# An antibody against a beta-hydroxyacyl-ACP dehydratase

The starting design is an antibody Fv whose heavy chain sits against a loop and neighbouring helices of the target, while its light chain lies across the strands. The target is a beta-hydroxyacyl-ACP dehydratase from unclassified Nitrospirota, possibly just one domain of it. All complexes here are modelled, and all binding outcomes are predictions from those models, not measurements.

Target sequence: MAGPAREGAALRARFQFPPEFIGFQGHFPQKKILPGVCQIQLVLSMLEKETLKQIALKEVVLAKYFSPVFPDEEIVCVIGDIGNGAGEHVLKAAISKGAAKVAELKLKVVLAGGKKA

Starting design: VH: EVQLQESGPSLVKPSQTLSLTCSVTGDSVTSFTWSWIRKFPGNKLEYMGYIFSSGSTYYHPSLKSRISITRDTSKNQYYLQLNSVTTEDTATYYCASGGGKVWGAGTTVTVSS VL: DIVLTQSPATLSVTPGDSVSLSCRASQSIDDDLHWYQQKSHESPRLLIKYANVLMSGIPSRFSGSGSGTDFTLSINSVETEDFGMYFCQQSEDDPETFGGGTKLEIK

Backbone model:
Amino acid sequence: MAGPAREGAALRARFQFPPEFIGFQGHFPQKKILPGVCQIQLVLSMLEKETLKQIALKEVVLAKYFSPVFPDEEIVCVIGDIGNGAGEHVLKAAISKGAAKVAELKLKVVLAGGKKA
Amino acid sequence: EVQLQESGPSLVKPSQTLSLTCSVTGDSVTSFTWSWIRKFPGNKLEYMGYIFSSGSTYYHPSLKSRISITRDTSKNQYYLQLNSVTTEDTATYYCASGGGKVWGAGTTVTVSS
Amino acid sequence: DIVLTQSPATLSVTPGDSVSLSCRASQSIDDDLHWYQQKSHESPRLLIKYANVLMSGIPSRFSGSGSGTDFTLSINSVETEDFGMYFCQQSEDDPETFGGGTKLEIK
Repeated sequence: MAGPAREGAALRARFQFPPEFIGFQGHFPQKKILPGVCQIQLVLSMLEKETLKQIALKEVVLAKYFSPVFPDEEIVCVIGDIGNGAGEHVLKAAISKGAAKVAELKLKVVLAGGKKA
Repeated sequence: EVQLQESGPSLVKPSQTLSLTCSVTGDSVTSFTWSWIRKFPGNKLEYMGYIFSSGSTYYHPSLKSRISITRDTSKNQYYLQLNSVTTEDTATYYCASGGGKVWGAGTTVTVSS
Repeated sequence: DIVLTQSPATLSVTPGDSVSLSCRASQSIDDDLHWYQQKSHESPRLLIKYANVLMSGIPSRFSGSGSGTDFTLSINSVETEDFGMYFCQQSEDDPETFGGGTKLEIK
């Protein structure tokens, strides 16, 4: 998957999860679906890669899931303007699969000092 | 904690160039996005533009022909240059973090003969 | 450009009153609407992001609602420190724009 890229103030990246991805274990035995918690973690990982800062999730203000994500499906995650500096930030992220909505997330995060290797 | 401070002249003559500096402490000027916003007499606020972590910029279309936003990573500062000013550029100028969480105190610039 | 129209222009109230401030967008901006407070001789202060997410350190008497084109900032039981200017700002489309503001003043 490609790393995040800036489009104006927004940050955009593509993701694809193979059937072996550990996040599918037990979710669900008859039909593998990417868990919502994995979708939140993907947003945090994009942010860590772009900012080179450690990110702590403080609150999930909103998580709406519209469509399941199956193995090998490509999804696009877009994070809107995240602001600057250390401390608490509110961000909005949208995940899509082609034209279909997958998720909408509003998160409170804390950007810590220190560089992520 | 992040702090921002504007500096520059308070009076500029028409047709001259307005140059302002924003000094950033508590974070790197190359981290996320930093912006310039101005407040006109009468309380109208306008985003003038921003500089992204990559160094690329976005400028308000009405200002694009005469605005420049740059930075100096060694001084941890970013800059506004606005060419060919008129009295309509009289405003309080703010530097701010992207997303609007942290603002400088603002500096009032009057454009007058 | 997306135009944000704030109403009323001025709102005169007594401390303890509950008030609502309106912001209307010229086209849908989903929930990409943010609220700022600016008191005399101060910089703007971010109150609410994305229509209804209260920023840390902002009193719980502030709340926001709306999506699409119609948005509201509500203050339950106005305190004396709440008087000042209030601006909405959209981040849906570039250039990002502000509303003209509502002045909240003591009656």

Numbering runs sequentially along each chain, not by an antibody scheme. Each variant is built on the current lead and compared with it.

## The strand face and heavy-chain CDR3

Light-chain Asp32 forms a salt bridge with target Lys92, and light-chain Val53 rests on target Val61 and Val90. Is D32N/V53D expected to increase affinity? No; a large decrease is expected, and no reliable pose emerges. Losing a charge pair and placing a charge against valines could each be costly.

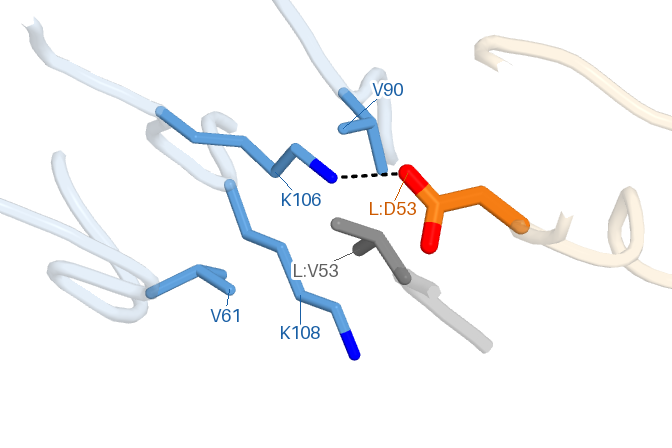
Light-chain V53D near target Val61, Val90, Lys106 and Lys108, with the old side chain gray, the new one orange and the target blue. Only one of the repeated predictions is pictured each time, with dashes for its possible hydrogen bonds; the text counts only contacts that most of the models share.

Heavy-chain Gly98 shares a backbone hydrogen bond with target Asn84. What is the expected effect of heavy-chain G98N with light-chain V53T, again at the valine contact? Binding is expected to diminish greatly, and the model cannot place the antibody confidently. Asparagine may crowd the loop and threonine adds polarity, but their effects cannot be separated.

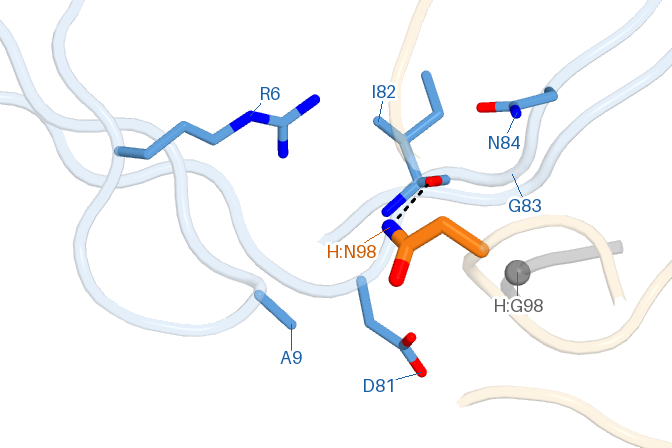
Heavy-chain G98N near target Asp81, Ile82, Gly83 and Asn84.

Heavy-chain Gly100 has no consistent target contact. Is predicted binding tighter or looser after G100F? Tighter, and this variant becomes the current lead. Phe100 makes no consistent contact either, and some packing on target Ala9 and Glu88 disappears. The contacts do not explain the gain, though the ring might steady CDR3.

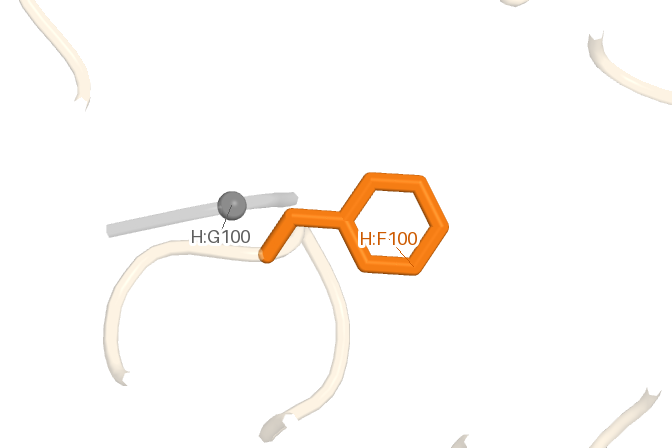
Heavy-chain G100F, with no target residue near enough to draw.

## Heavy-chain CDR1 and the CDR3 loops

The backbone of heavy-chain Ser31 hydrogen-bonds to target Asn84. Does S31V hurt predicted binding? No, it is essentially unchanged, and the change is not kept. Valine retains the bond and adds packing on target Thr51, perhaps offset by lost contacts with target Arg6 and Lys108.

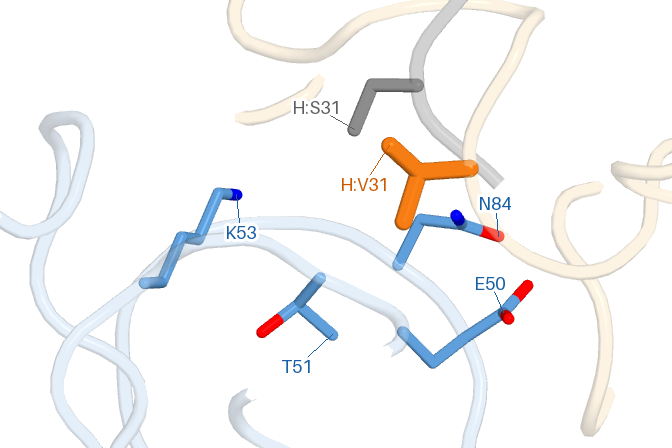
Heavy-chain S31V near target Glu50, Thr51, Lys53 and Asn84.

Heavy-chain Phe32 nestles among target Arg6, Glu50, Thr51 and Ile82 to Asn84, while its neighbour Thr33 hydrogen-bonds to target Arg6 and Asn84. Does F32Q/T33Y improve predicted affinity? No, it drops sharply, leaving no dependable pose. Glutamine may be too polar for this niche, or tyrosine too bulky beside it.

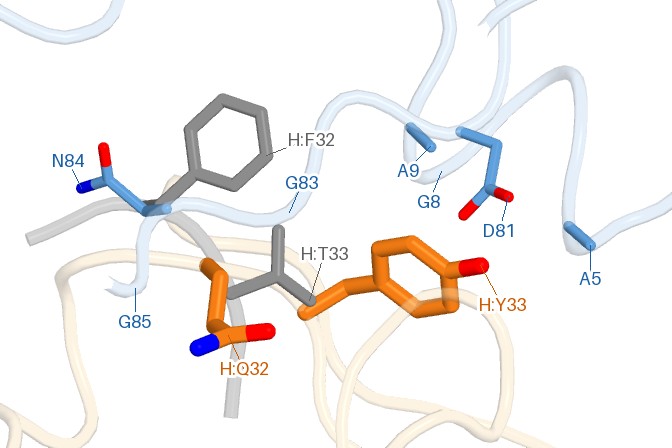
Heavy-chain F32Q/T33Y near target Gly8, Ala9, Asp81, Gly83 and Asn84.

Light-chain Glu96 lies near target Asp81, a like charge. Is light-chain E96W, together with heavy-chain S31V at the Asn84 contact, expected to increase affinity? Yes, a large increase is expected, and both changes join the current lead. Trp96 packs against target Arg6 and Asp81, Val31 meets target Glu50, Thr51 and Asn84, and heavy-chain Thr33 now hydrogen-bonds to target Asp81. Since S31V alone was neutral, replacing repulsion with aromatic packing probably drives the gain, though valine may cooperate.

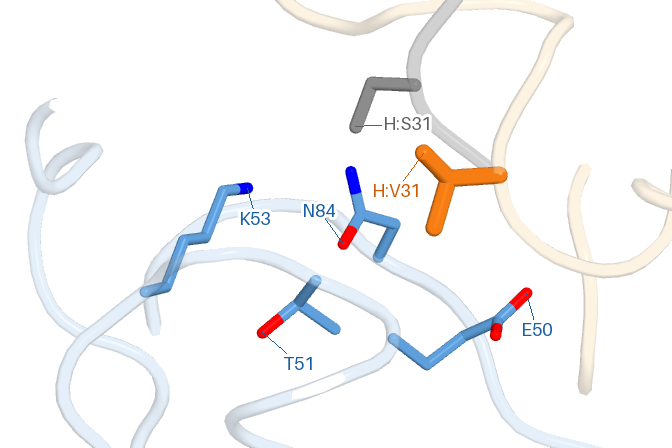
Heavy-chain S31V near target Glu50, Thr51, Lys53 and Asn84.

The backbone of heavy-chain Gly98 now pairs with that of target Gly83. What should G98N do by itself? It is expected to diminish binding greatly. Asn98 packs against target Ile82 and bonds to its backbone, but the Gly83 pairing goes, as do heavy-chain Asp27's contacts with target Asn84. Glycine probably permits a close approach that asparagine disrupts.

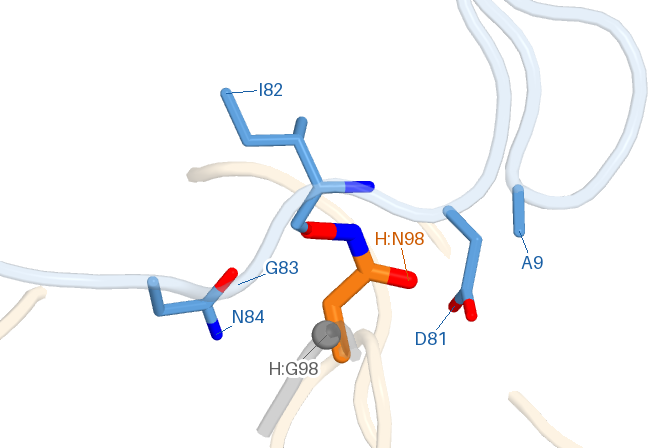
Heavy-chain G98N near target Asp81, Ile82, Gly83 and Asn84.

## The framework and CDR2 loops

Light-chain Lys49, a framework residue, leans on target Val90. Tighter or looser after K49R? Neither, the model suggests, so lysine stays. Arginine keeps the packing and adds hydrogen bonds to the backbone of target Asp81 and Val90. These may merely replace bonds to water.

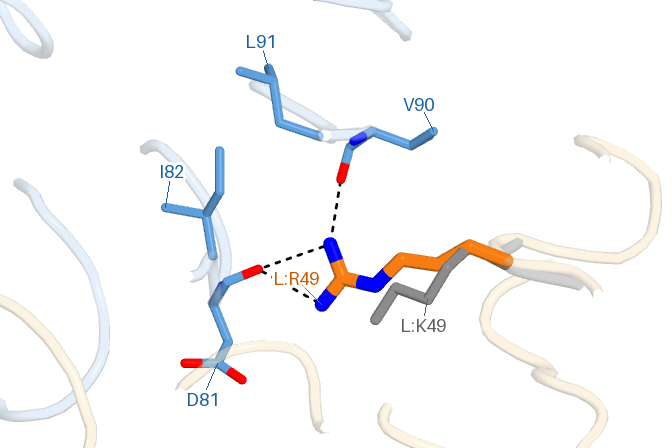
Light-chain K49R near target Asp81, Ile82, Val90 and Leu91.

Heavy-chain Tyr50 packs on target Gly8 and Ala9 and bonds to the Gly8 backbone, while the backbone of heavy-chain Gly99 bonds to target Asp81. Does Y50R/G99A hurt predicted binding? Yes, it does. Arg50 only grazes target Ala9. Ala99 keeps its bond and packs on target Asp81 and Ile82, but the neighbouring Gly98 loses its backbone pairing. Either lost ring packing or a nudged loop could be responsible.

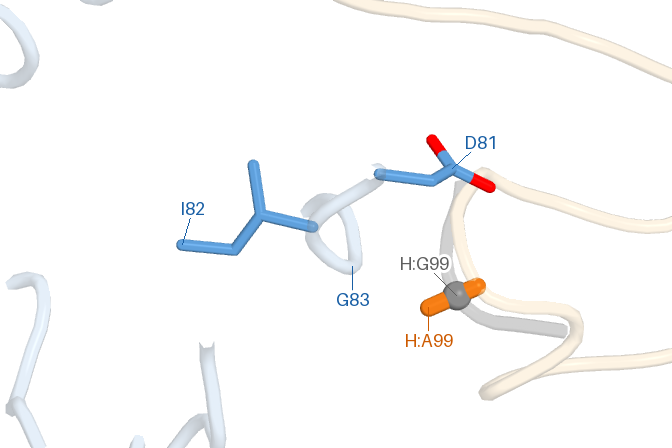
Heavy-chain G99A near target Asp81, Ile82 and Gly83.

Light-chain Ile29 makes no lasting target contact, and light-chain Asn52 just brushes target Lys106. Does I29V/N52D improve predicted affinity? No, it holds steady, and neither change is kept. Val29 also stays clear, while Asp52 forms a salt bridge with that lysine, apparently to little benefit.

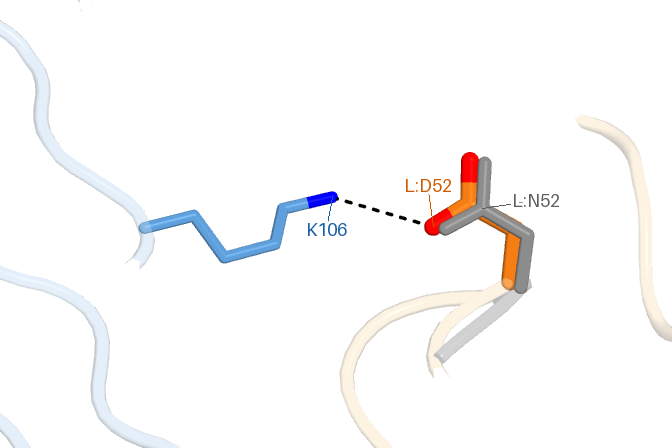
Light-chain N52D near target Lys106.

Heavy-chain Ser54 does not regularly touch the target. Is S54R expected to increase affinity? No; little change is expected, and serine remains. Arg54 forms a salt bridge with target Glu50, but immobilizing and desolvating a long side chain may cost as much as it earns.

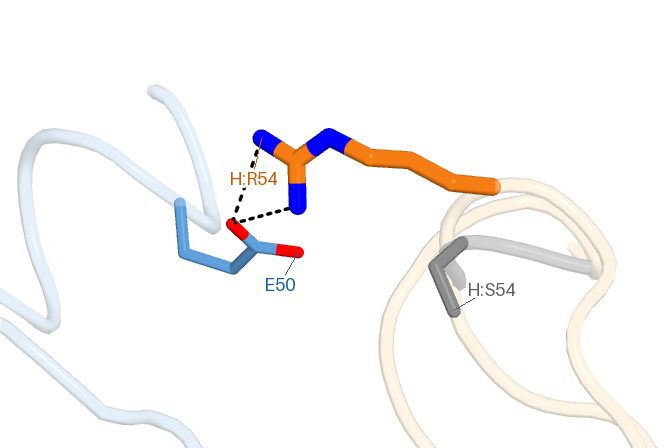
Heavy-chain S54R near target Glu50.

Heavy-chain Val29 has no stable target contact, whereas heavy-chain Ser53 hydrogen-bonds to target Glu50. What is the expected effect of V29I/S53G? It is expected to diminish binding. Neither new residue engages the target, and heavy-chain Phe32 loses its packing on target Glu50. The missing hydroxyl is a plausible cause, though isoleucine could also shift CDR1.

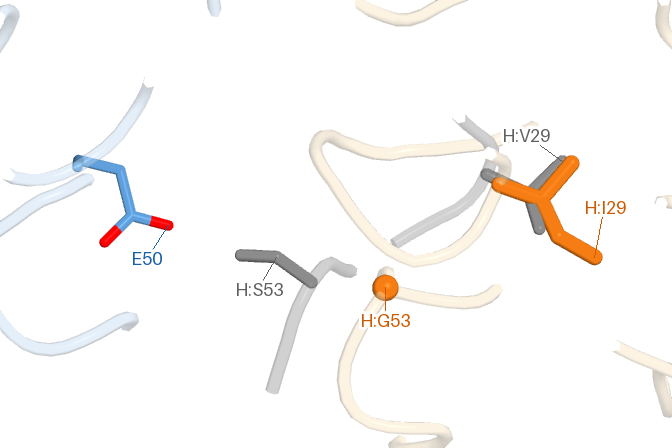
Heavy-chain V29I/S53G near target Glu50.

Light-chain Asn52 still only skims target Lys106. Is predicted binding tighter or looser with N52D alone? Neither, really, and the current lead stands. The salt bridge forms again, which suggests I29V was not masking a benefit. Light-chain Asp31 already pairs with this lysine, so another acid may add little.

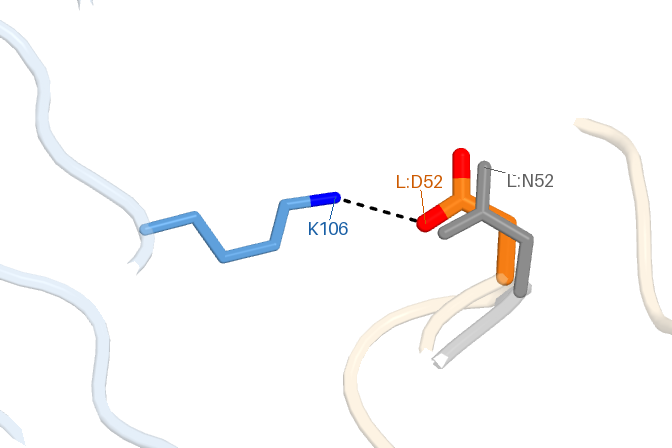
Light-chain N52D near target Lys106.

## Around the target's loop and strands

Heavy-chain Phe32 now contacts target Glu50, Thr51 and Ile82 to Asn84. Does F32L hurt predicted binding? No, it is essentially unchanged, and phenylalanine is retained. Leucine gives up target Thr51, reaches target Leu11 and keeps the rest. The niche seems to accept a sizeable hydrophobic group without requiring a ring.

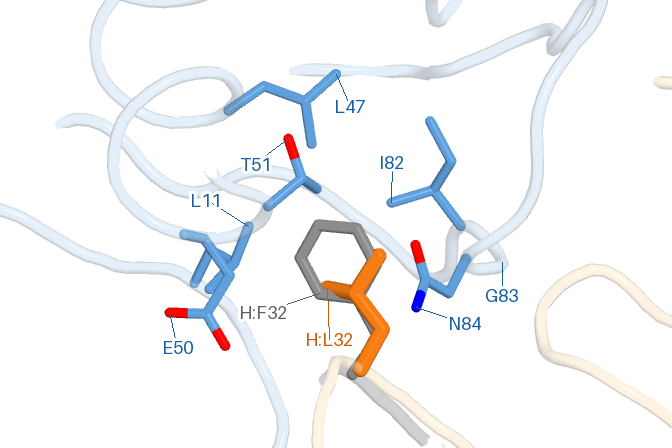
Heavy-chain F32L near target Leu11, Glu50, Thr51, Ile82, Gly83 and Asn84.

Heavy-chain Asp27 forms a salt bridge with target Lys53 and hydrogen bonds with target Asn84 and Gly85. Heavy-chain Lys101 bonds to the backbone of target Glu88 and rests on target His89. Does D27E/K101H improve predicted affinity? No, it drops. Glu27 keeps Lys53 and Gly85 but loses Asn84, and His101 keeps only the packing. The Gly98 backbone pairing also goes. Both new side chains may have the wrong reach, and neither can be blamed alone.

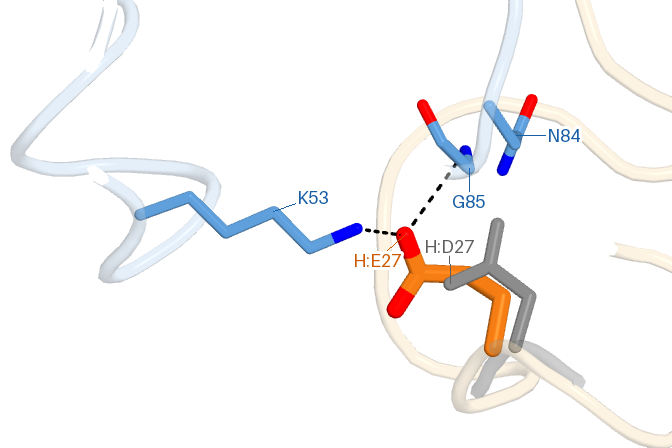
Heavy-chain D27E near target Lys53, Asn84 and Gly85.

Light-chain Tyr50 spreads over target Val90, Leu91, Lys92 and Lys106, and heavy-chain Gly99 bonds to target Asp81. Is heavy-chain G99A with light-chain Y50G expected to increase affinity? No; a large decrease is expected, with no trustworthy pose. Removing the broad ring seems the likelier cause, but G99A is never tested alone.

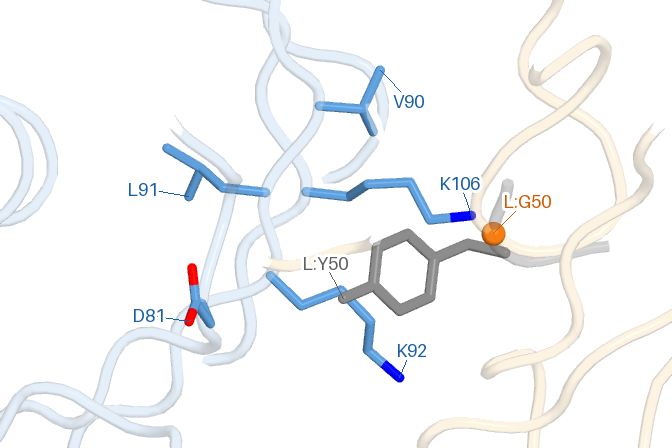
Light-chain Y50G near target Val90, Leu91, Lys92 and Lys106.

Light-chain Glu92 has no persistent target contact. What should E92D do to binding? It is expected to have essentially no effect, and it is not kept. Asp92 likewise stays clear, so shortening this acid probably leaves the interface undisturbed.

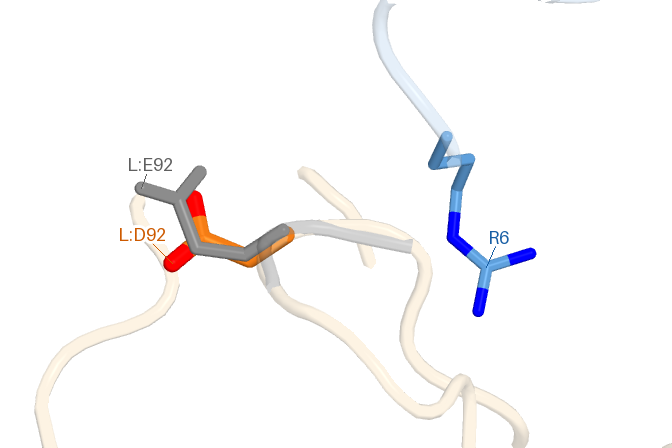
Light-chain E92D near target Arg6.

## What this target wants

The best design overall carries heavy-chain S31V/G100F and light-chain E96W. It is predicted to bind far better than the start, with moderate confidence in the modelled interface.

Final design: VH: EVQLQESGPSLVKPSQTLSLTCSVTGDSVTVFTWSWIRKFPGNKLEYMGYIFSSGSTYYHPSLKSRISITRDTSKNQYYLQLNSVTTEDTATYYCASGGFKVWGAGTTVTVSS VL: DIVLTQSPATLSVTPGDSVSLSCRASQSIDDDLHWYQQKSHESPRLLIKYANVLMSGIPSRFSGSGSGTDFTLSINSVETEDFGMYFCQQSEDDPWTFGGGTKLEIK

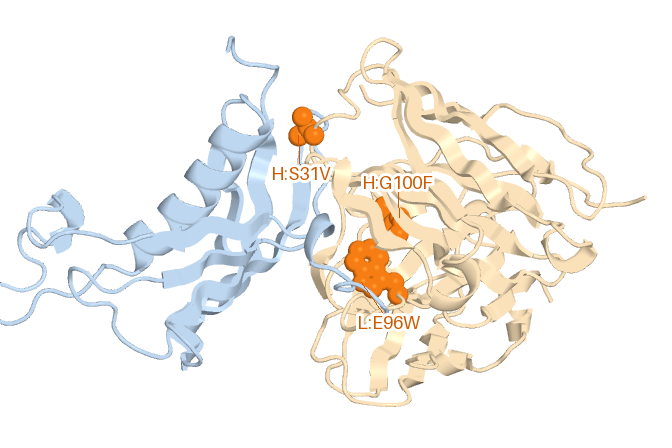
The final complex, with the target pale blue, the binder pale orange and side chains that differ from the start as orange spheres.

Along the target loop from Asp81 to Gly85, the predictions favor a close fit: glycine at heavy-chain 98, phenylalanine or leucine at heavy-chain 32, and tryptophan rather than glutamate at light-chain 96, accompanied by heavy-chain Val31. They also favor heavy-chain Phe100, apparently for indirect reasons.

On the strands, the favored design sets light-chain Tyr50 and Val53 against target Val90, with light-chain Asp30 to Asp32 facing target Lys92. Heavy-chain Asp27, Ser53 and Lys101 supply polar contacts, and heavy-chain Tyr50 covers target Gly8 and Ala9. Evidence for these positions comes from modelled contacts and paired changes, so their individual importance is uncertain.

The predictions argue against crowding the loop, placing an acid near target Asp81, or stripping nonpolar packing from the strands. Extra salt bridges to target Glu50 or Lys106 bring no predicted gain.